The starting design was a nanobody that lay across one face of a DUF2622 domain-containing protein from Burkholderia, holding it mainly through CDR2 and CDR3.

Target: MAKFTTRVVLHGVEESDTETYDKLHEAMEKAGFLRKIFGSDDKWYDLPPAEYNLDADLTCAAVRDKARAAANSVWKDNGVLTTEGVRQWIGLKPAK

Starting nanobody: EVQLVESGGGLVQAGGSLRLSCVASGITSGLKNMAWYRQPPGNERDWVATINPYTIRYADSVKGRFTVSRDNAKNTLYLQMNSLEPEDTATYYCWDISRDIWGQGTLVTVSS

Predicted complex (target, then binder):
């Protein structure tokens, strides 16, 4: 499976609007998008705000469209960027 | 040519239990990101549960009564349904989210 990172922005929604962004996270999770990433140290880490991880046997465009549909269910005026590839990080918090 | 086949549906009295199976064929990397949905007669598909590599989530209407499990050696997803209610009557579908593949469904009828 390929590795995808997706970032979602809700245009006109303040980042402090935790209620609207919580609804986004729920919709994305039902569509299979996690706000967690698994490291080579066998630990889960929290991704930055509104960033999502999905392993899929789908095209990058199909993953983008899956995320767009989930975002549309919460806030129609959204932006979605999906990237295929490996990820490297430092300074992310351990999940839990 | 990955295929999902659900089984284990049937007629059960309220308060009873059923275990649904979803067997995947034509896969080589196991089941990772899977869901159960259900479609009551005349209604849209409703989310039941999702199992992903990190955790399992349940709809509020089934929490404490339904349990999802996975046996990757058998490429099988399970839904254990306890304390069934007439409102649980539906066709139950498994969904491989990572491959975007749905099963054909298995009918569960809960009589009062």
């Amino acid at each position: 499976m390929a590795k995808f990172t997706t970032r979602v922005v809700l245009h006109g929604v303040e980042e402090s609007d935790t209620e609207t962004y919580d609804k986004l996270h729920e919709a994305m999770e039902k569509a299979g998008f996690l706000r967690k990433i698994f490291g080579s140290d066998d630990k889960w880490y929290d991704l930055p705000p509104a960033e999502y991880n999905l392993d899929a046997d789908l095209t990058c465009a199909a993953v983008r469209d899956k995320a767009r549909a989930a975002a549309n269910s919460v806030w129609k005026d959204n932006g979605v960027l999906t990237t295929e590839g490996v990820r490297q990080w430092i300074g992310l918090k351990p999940a839990k | 040519e990955v295929q999902l086949v659900e089984s284990g549906g049937g007629l059960v009295q309220a308060g009873g239990s059923l275990r649904l199976s979803c067997v995947a064929s034509g896969i080589t990397s196991g089941l990772k990101n899977m869901a159960w949905y259900r479609q009551p007669p005349g209604n849209e598909r409703d989310w039941v549960a999702t199992i992903n590599p990190y955790t399992i989530r349940y709809a509020d209407s089934v929490k404490g009564r339904f349990t999802v499990s996975r046996d990757n050696a058998k490429n099988t997803l399970y839904l254990q349904m306890n304390s069934l209610e007439p409102e649980d009557t539906a066709t139950y579908y498994c969904w491989d989210i990572s491959r975007d593949i749905w099963g054909q469904g298995t009918l569960v009828t809960v009589s009062s």

Numbering runs sequentially along each chain, not by an antibody scheme. All structures and binding changes here were computed, not observed.

In CDR2, N52, P53 and Y54 covered the target's L34, K36, W44 and A95, while R57 formed a salt bridge with its helical E29. In CDR3, S98 hydrogen-bonded to the backbone of target D55 and D57, and D100 paired with target K66. Between them, N33 of CDR1 bonded to the backbone of target G32, and framework W47 rested against target K30.

The first step changed the binder's N to R at position 52, Y to R at 54, R to F at 57 and D to N at 100. The old residues had met target L34, the W44 patch, E29 and K66, respectively. Binding was predicted to weaken greatly, and the variant could not be placed reliably. Removing salt-bridge partners while bringing positive charge toward a largely nonpolar patch probably suited this surface poorly.

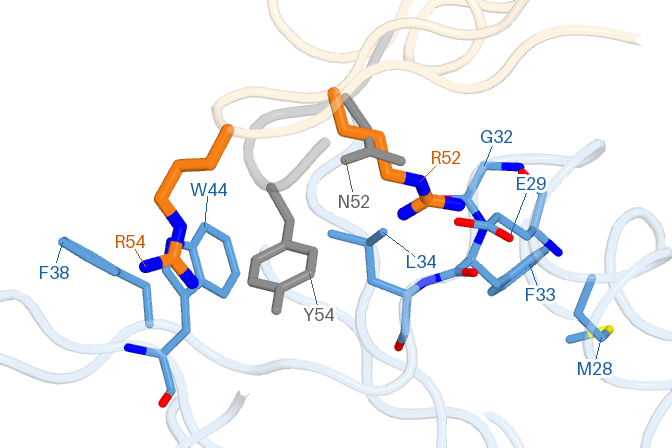
Y to R at 54 and N to R at 52, overlaid on the earlier pose near target L34 and W44, with old side chains gray, new ones orange and target residues blue. Throughout, dashed lines are the polar contacts of just the one model drawn; the discussion ignores those that don't recur across predictions.

The next step made Y to F at position 54, R to L at 57, S to R at 98 and R to I at 99. Y54 had lain against target W44, R57 had paired with E29, and S98 and R99 had touched M1. The set was expected to enhance affinity, and it became the parent, the design on which further changes were made. F54 kept the tyrosine's contacts, L57 touched E29 without a salt bridge, R98 lay along M1 and D55 with its backbone bond to D57 intact, and I99 made little contact. Binder T50 gained a bond to the K30 backbone, while P53 reached L34 and I97 reached A31. Closer overall seating may explain the gain, though no single substitution can be credited.

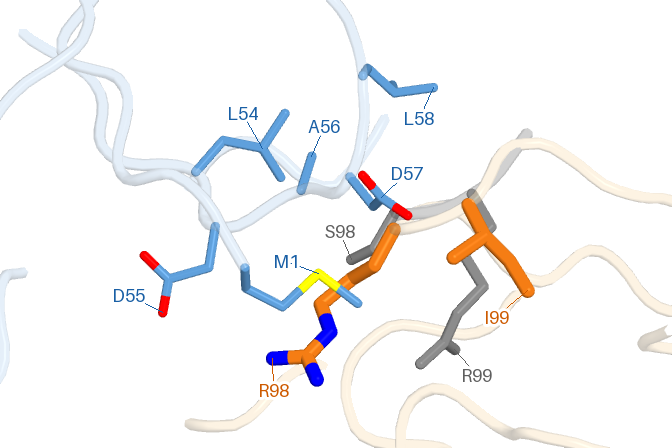
S to R at 98 and R to I at 99, beside target M1, D55 and D57.

Then came T to I at position 50 and D to I at 100, replacing the hydrogen bond to target K30 and the salt bridge to K66. A large loss of affinity was predicted, with no dependable binding mode. Isoleucine can make neither side-chain interaction, a plausible cause.

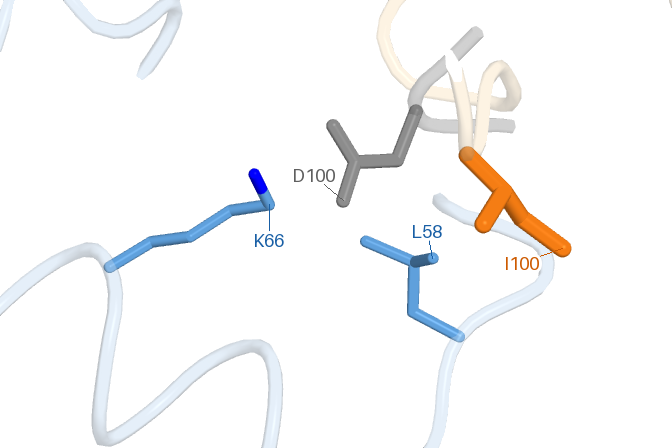
D to I at 100, overlaid on the earlier pose beside target L58 and K66.

P to L at position 53 was paired with I to L at 99. The proline had touched target L34 and W44, and the isoleucine had grazed M1, D57 and L58. This was predicted to weaken binding sharply. Binder L99 met M1, but L53 retained only W44 and F54 lost A95. The rigid proline may have held CDR2 in a shape that fitted the patch.

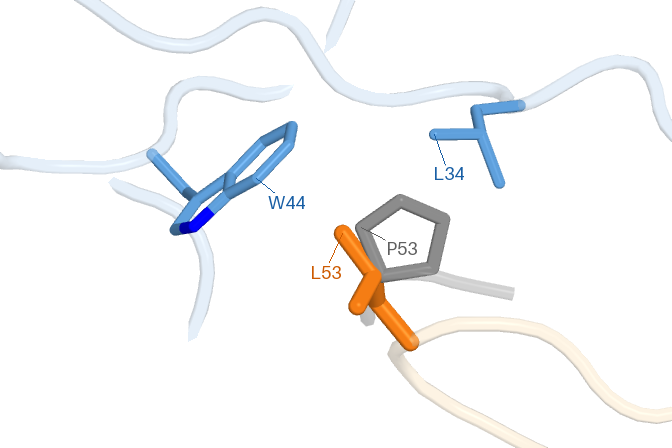
P to L at 53, with target L34 and W44.

S to I at position 29 and I to V at 99 altered residues that only brushed the target around M1. Affinity was expected to fall steeply. Binder I29 made no lasting contact, V99 remained peripheral, R98 lost target D55 and T50 gained contact with K30. These small shifts did not explain so large an effect.

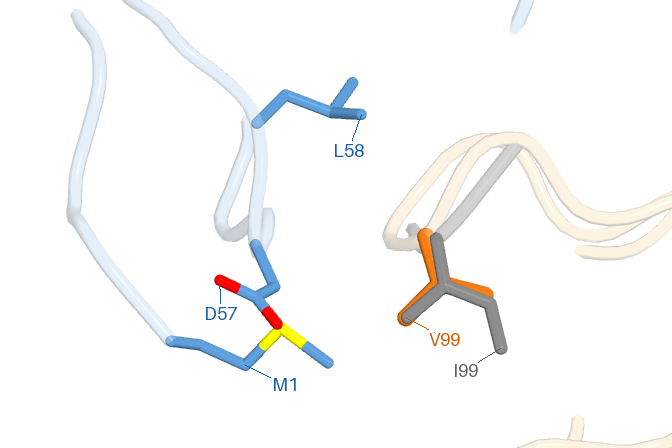
I to V at 99, near target M1, D57 and L58.

Another step combined N to H at position 33, F to Y at 54, I to F at 97 and R to M at 98. The old residues had contacted target G32, the W44 patch, A31 and G32, and M1 and D55, respectively. The prediction was for much weaker binding. Yet H33 added L34, Y54 bonded to the K96 backbone, F97 added K30, and M98 kept the arginine's contacts. Binder T50 lost its bond to K30, so the larger rings may have disturbed the seating on the helix.

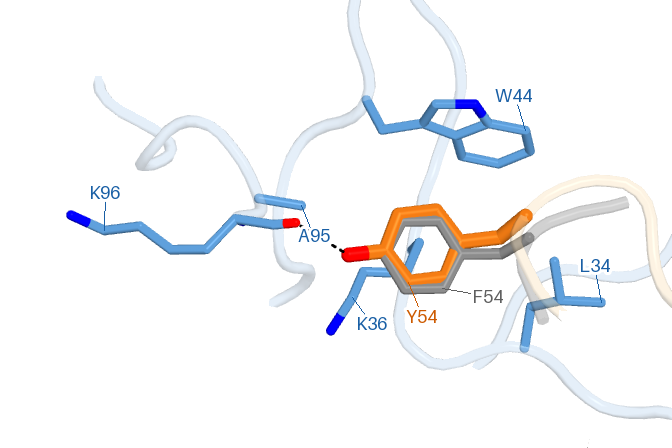
F to Y at 54, among target K36, W44, A95 and K96.

S to Y at position 29, P to L at 53, F to M at 54 and D to E at 100 followed. S29 had skimmed target M1, P53 and F54 had shared W44, and D100 had paired with K66. Together they were expected to reduce affinity greatly. Y29 leaned on M1 and E100 kept the salt bridge, but L53 again missed L34, and M54 lost A95. A looser CDR2 fit was the likeliest reading.

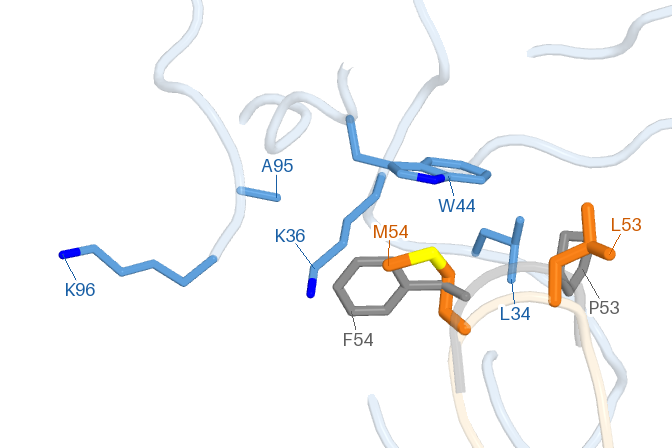
F to M at 54 and P to L at 53, facing target L34, K36 and W44.

The following step made S to P at position 29, P to G at 53, F to Y at 54 and R to K at 98. Positions 29 and 98 had faced target M1, and the other two W44. Binding was predicted to weaken severely, and the complex was too uncertain to read. Adding a proline to one loop and removing one from another may have reshaped both.

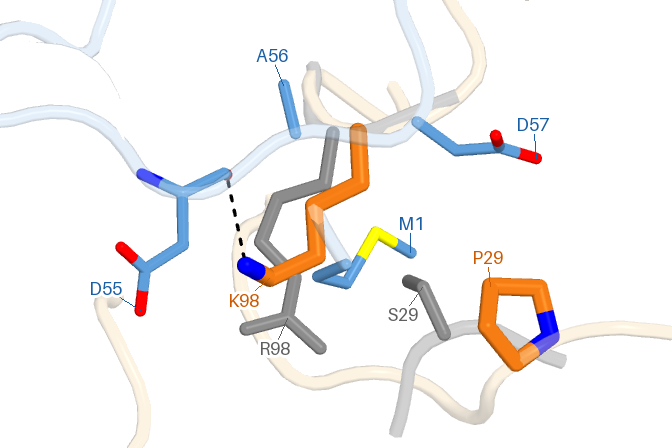
R to K at 98 and S to P at 29, near target M1, D55 and D57.

N to Y at position 52 and L to R at 57 replaced residues touching target L34 and E29. The pair was expected to cost a great deal of affinity, and no convincing pose emerged. Since the starting design had accommodated R57, crowding by the tyrosine was the more likely cause.

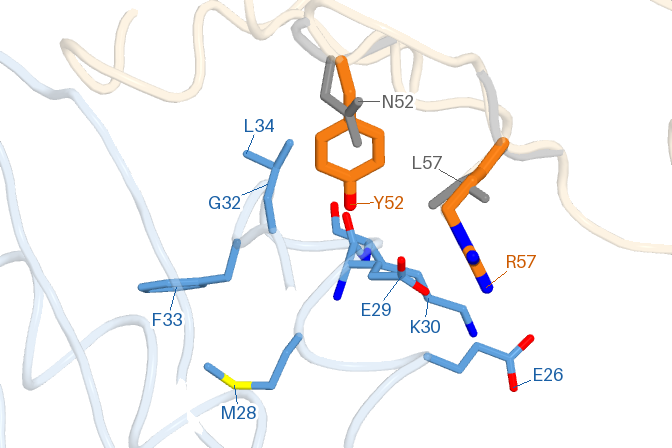
N to Y at 52 and L to R at 57, overlaid on the earlier pose near target E29, K30 and L34.

Next were N to I at position 52, which had touched target L34, and W to F at 95, which had grazed A31 and K66. This was predicted to strengthen binding, and the variant became the parent. I52 settled against E29 and G32, while F95 stayed marginal. Binder T50 and L57 gained contact with K30, and I97 made a backbone hydrogen bond to K66, although F54 lost A95. A compact hydrophobic side chain probably suited the exposed surface at the glycine, but the smaller ring at 95 may also have helped.

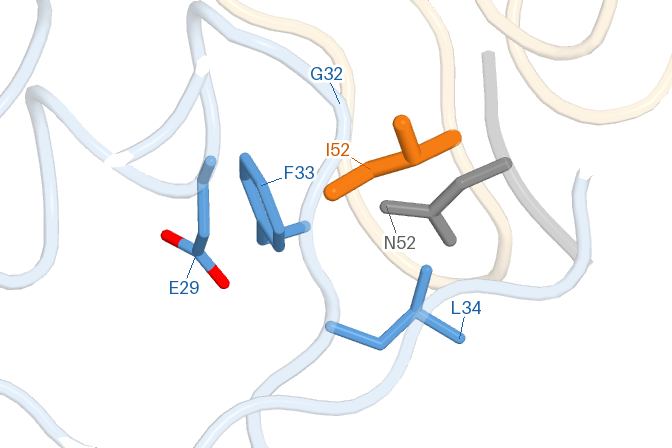
N to I at 52, beside target E29, G32 and L34.

L to I at position 57 and F to V at 95 changed a residue spanning target E29 and K30 and one just reaching K66. Expected affinity dropped markedly. I57 lost K30, V95 had no stable contact, I97 lost its bond to K66, and D100 left L58. Earlier branching at 57 may have shortened its reach, and an aromatic ring at 95 may have supported CDR3.

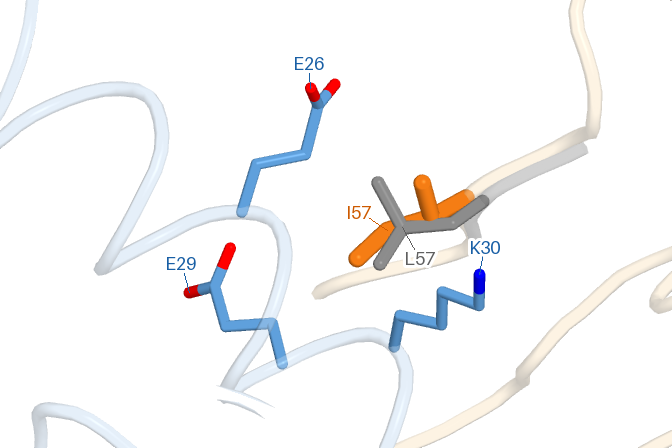
L to I at 57, with target E26, E29 and K30.

N to D at position 33 came with T to P at 55. N33 had bonded to the target's G32 backbone, and T55 had brushed E29. Much weaker binding was predicted. D33 lost that bond and P55 remained peripheral, though I52 gained L34. Aspartate cannot donate a hydrogen bond as asparagine does, and a charge there may have been costly, as may a second proline in CDR2.

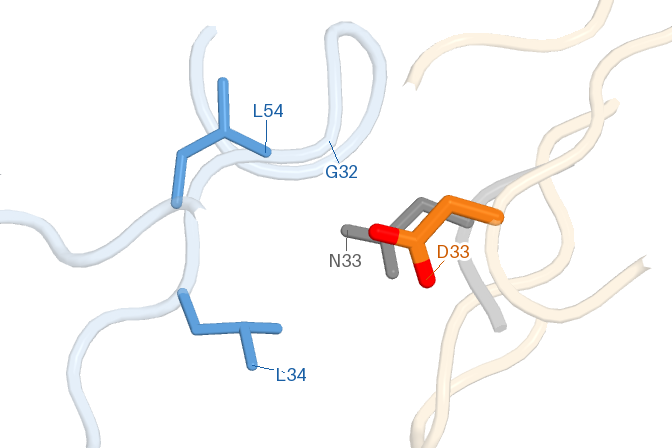
N to D at 33, near target G32, L34 and L54.

N to Y at position 33 and R to G at 98 replaced the G32 bonding partner and a side chain lying along target M1, D55 and A56. The substitutions were expected to reduce affinity substantially. Y33 turned to target L34, L54 and D55, and I52 gained L34, while G98 retained only the backbone bond to D57. The new contacts apparently did not repay the lost packing and added flexibility at 98.

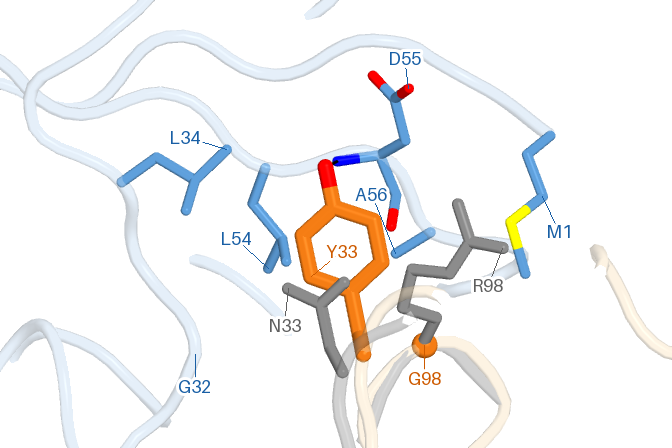
R to G at 98 and N to Y at 33, among target M1, G32, L34 and D55.

N to W at position 33 and D to E at 100 altered the contacts with target G32 and with L58 and K66. Binding was predicted to weaken, and the nanobody shifted. W33 covered E29, G32 and L34, while E100 moved to pair with K36 and bond to the K96 backbone, close to the like-charged D46. Binder I52 lost G32, and I97 lost A31 and K66. Because E100 had reached K66 in an earlier variant, the bulky tryptophan probably drove the move.

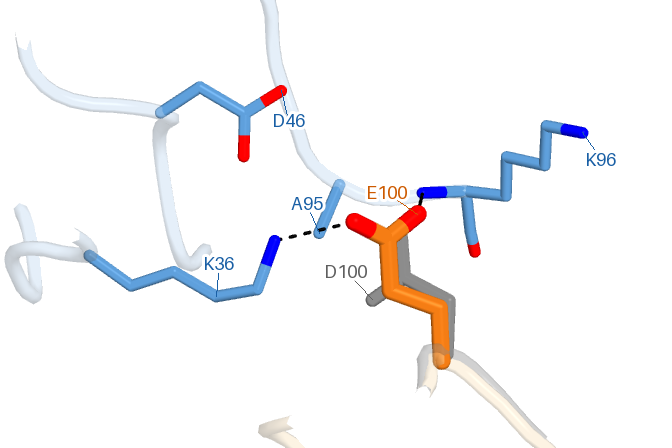
D to E at 100, with the old binder overlaid on the new pose, near target K36, D46 and K96.

N to S at position 33, F to I at 54, R to K at 98 and D to S at 100 were then combined. The old residues had engaged target G32, W44, the stretch around D55, and K66. Affinity was expected to decline heavily, and no trustworthy placement was found. Losing both the aromatic ring and the acid plausibly loosened opposite ends of the interface.

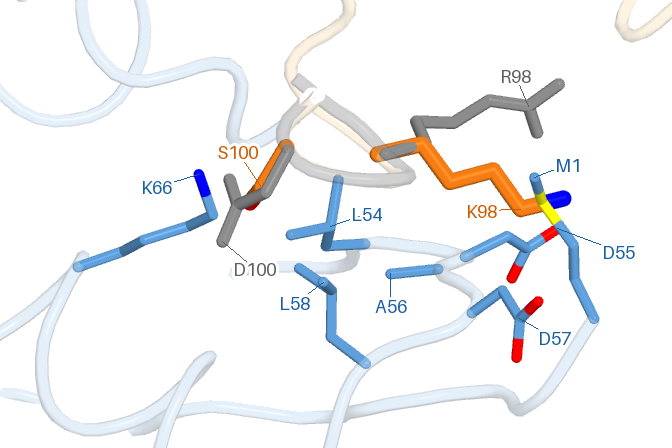
R to K at 98 and D to S at 100, overlaid on the earlier pose near target D55, L58 and K66.

A further step restored starting residues: F to Y at position 54, L to R at 57, F to W at 95 and R to S at 98. The parent's residues had faced target W44, E29 and K30, K66, and M1 and D55. This was predicted to weaken binding greatly, leaving the pose unresolved. No contacts could explain it, but keeping I52 was evidently not enough.

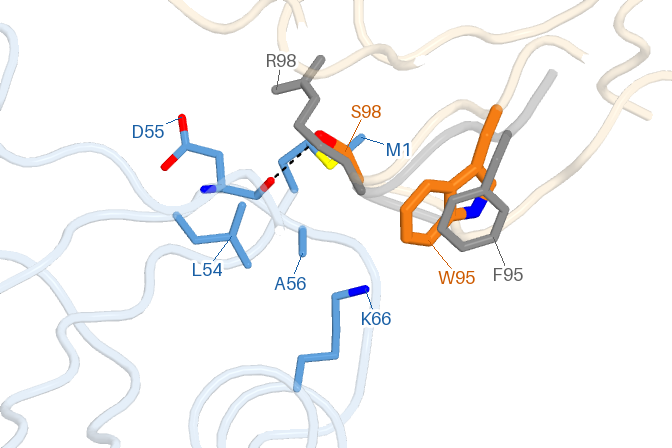
R to S at 98 and F to W at 95, near target M1, D55 and K66.

I to L at position 52 accompanied L to R at 57, R to S at 98 and I to R at 99. The first two had shared target E29, and the latter two had faced M1. Predicted affinity was essentially unchanged, and the parent was kept. L52 covered E29, G32 and L34, R57 formed salt bridges with E26 and E29, S98 bonded to the D55 backbone, and R99 touched M1. F54 gained K96, while N33 lost its G32 bond and P53 lost L34. Gains apparently balanced losses. With R57 and S98 tolerated here, suspicion for the preceding step fell on Y54 or W95.

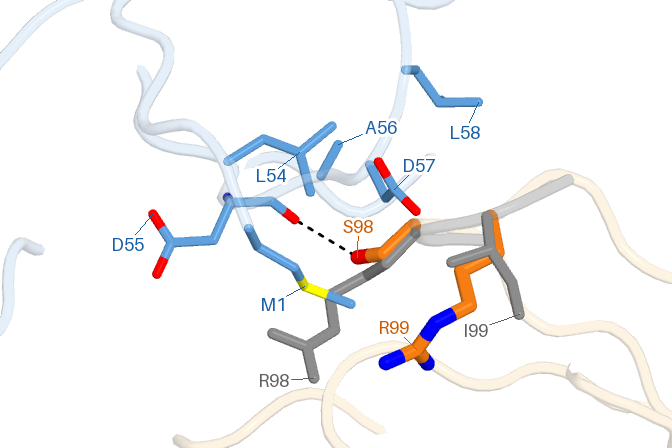
R to S at 98 and I to R at 99, beside target M1, D55 and D57.

The best design carried I52, F54, L57, F95, R98 and I99. It had a confidently modelled interface and was predicted to bind far more strongly than the start.

Final nanobody: EVQLVESGGGLVQAGGSLRLSCVASGITSGLKNMAWYRQPPGNERDWVATIIPFTILYADSVKGRFTVSRDNAKNTLYLQMNSLEPEDTATYYCFDIRIDIWGQGTLVTVSS

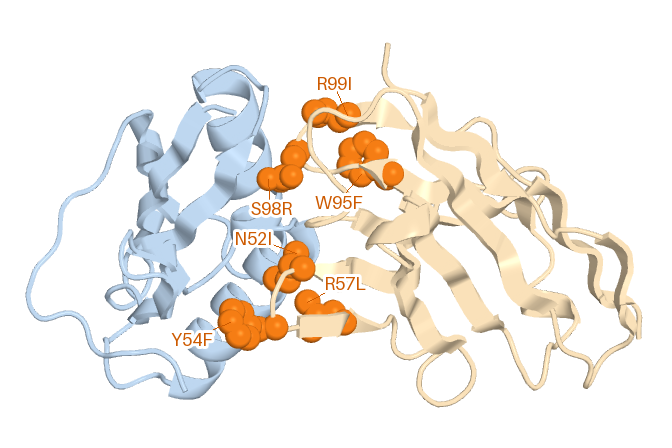
The final complex, with the target pale blue, the binder pale orange and side chains that differ from the start as orange spheres.

For this target, the predictions favored a compact, mostly nonpolar CDR2: isoleucine or leucine at binder position 52 against target E29 and G32, and P53 and F54 over the L34, K36 and W44 patch. They favored W47 and a hydrogen-bonding T50 at target K30, and in CDR3 phenylalanine at 95, I97 against A31 and G32, a backbone bond from 98 to target D57, and D100 paired with K66. There was some latitude, with leucine or arginine at 57, arginine or serine at 98 and isoleucine or arginine at 99, in the combinations tried. They disfavored bulky residues at 52, replacing N33, P53 or F54, and removing the charge at 100, although every such substitution came with others, so its separate cost remained an inference.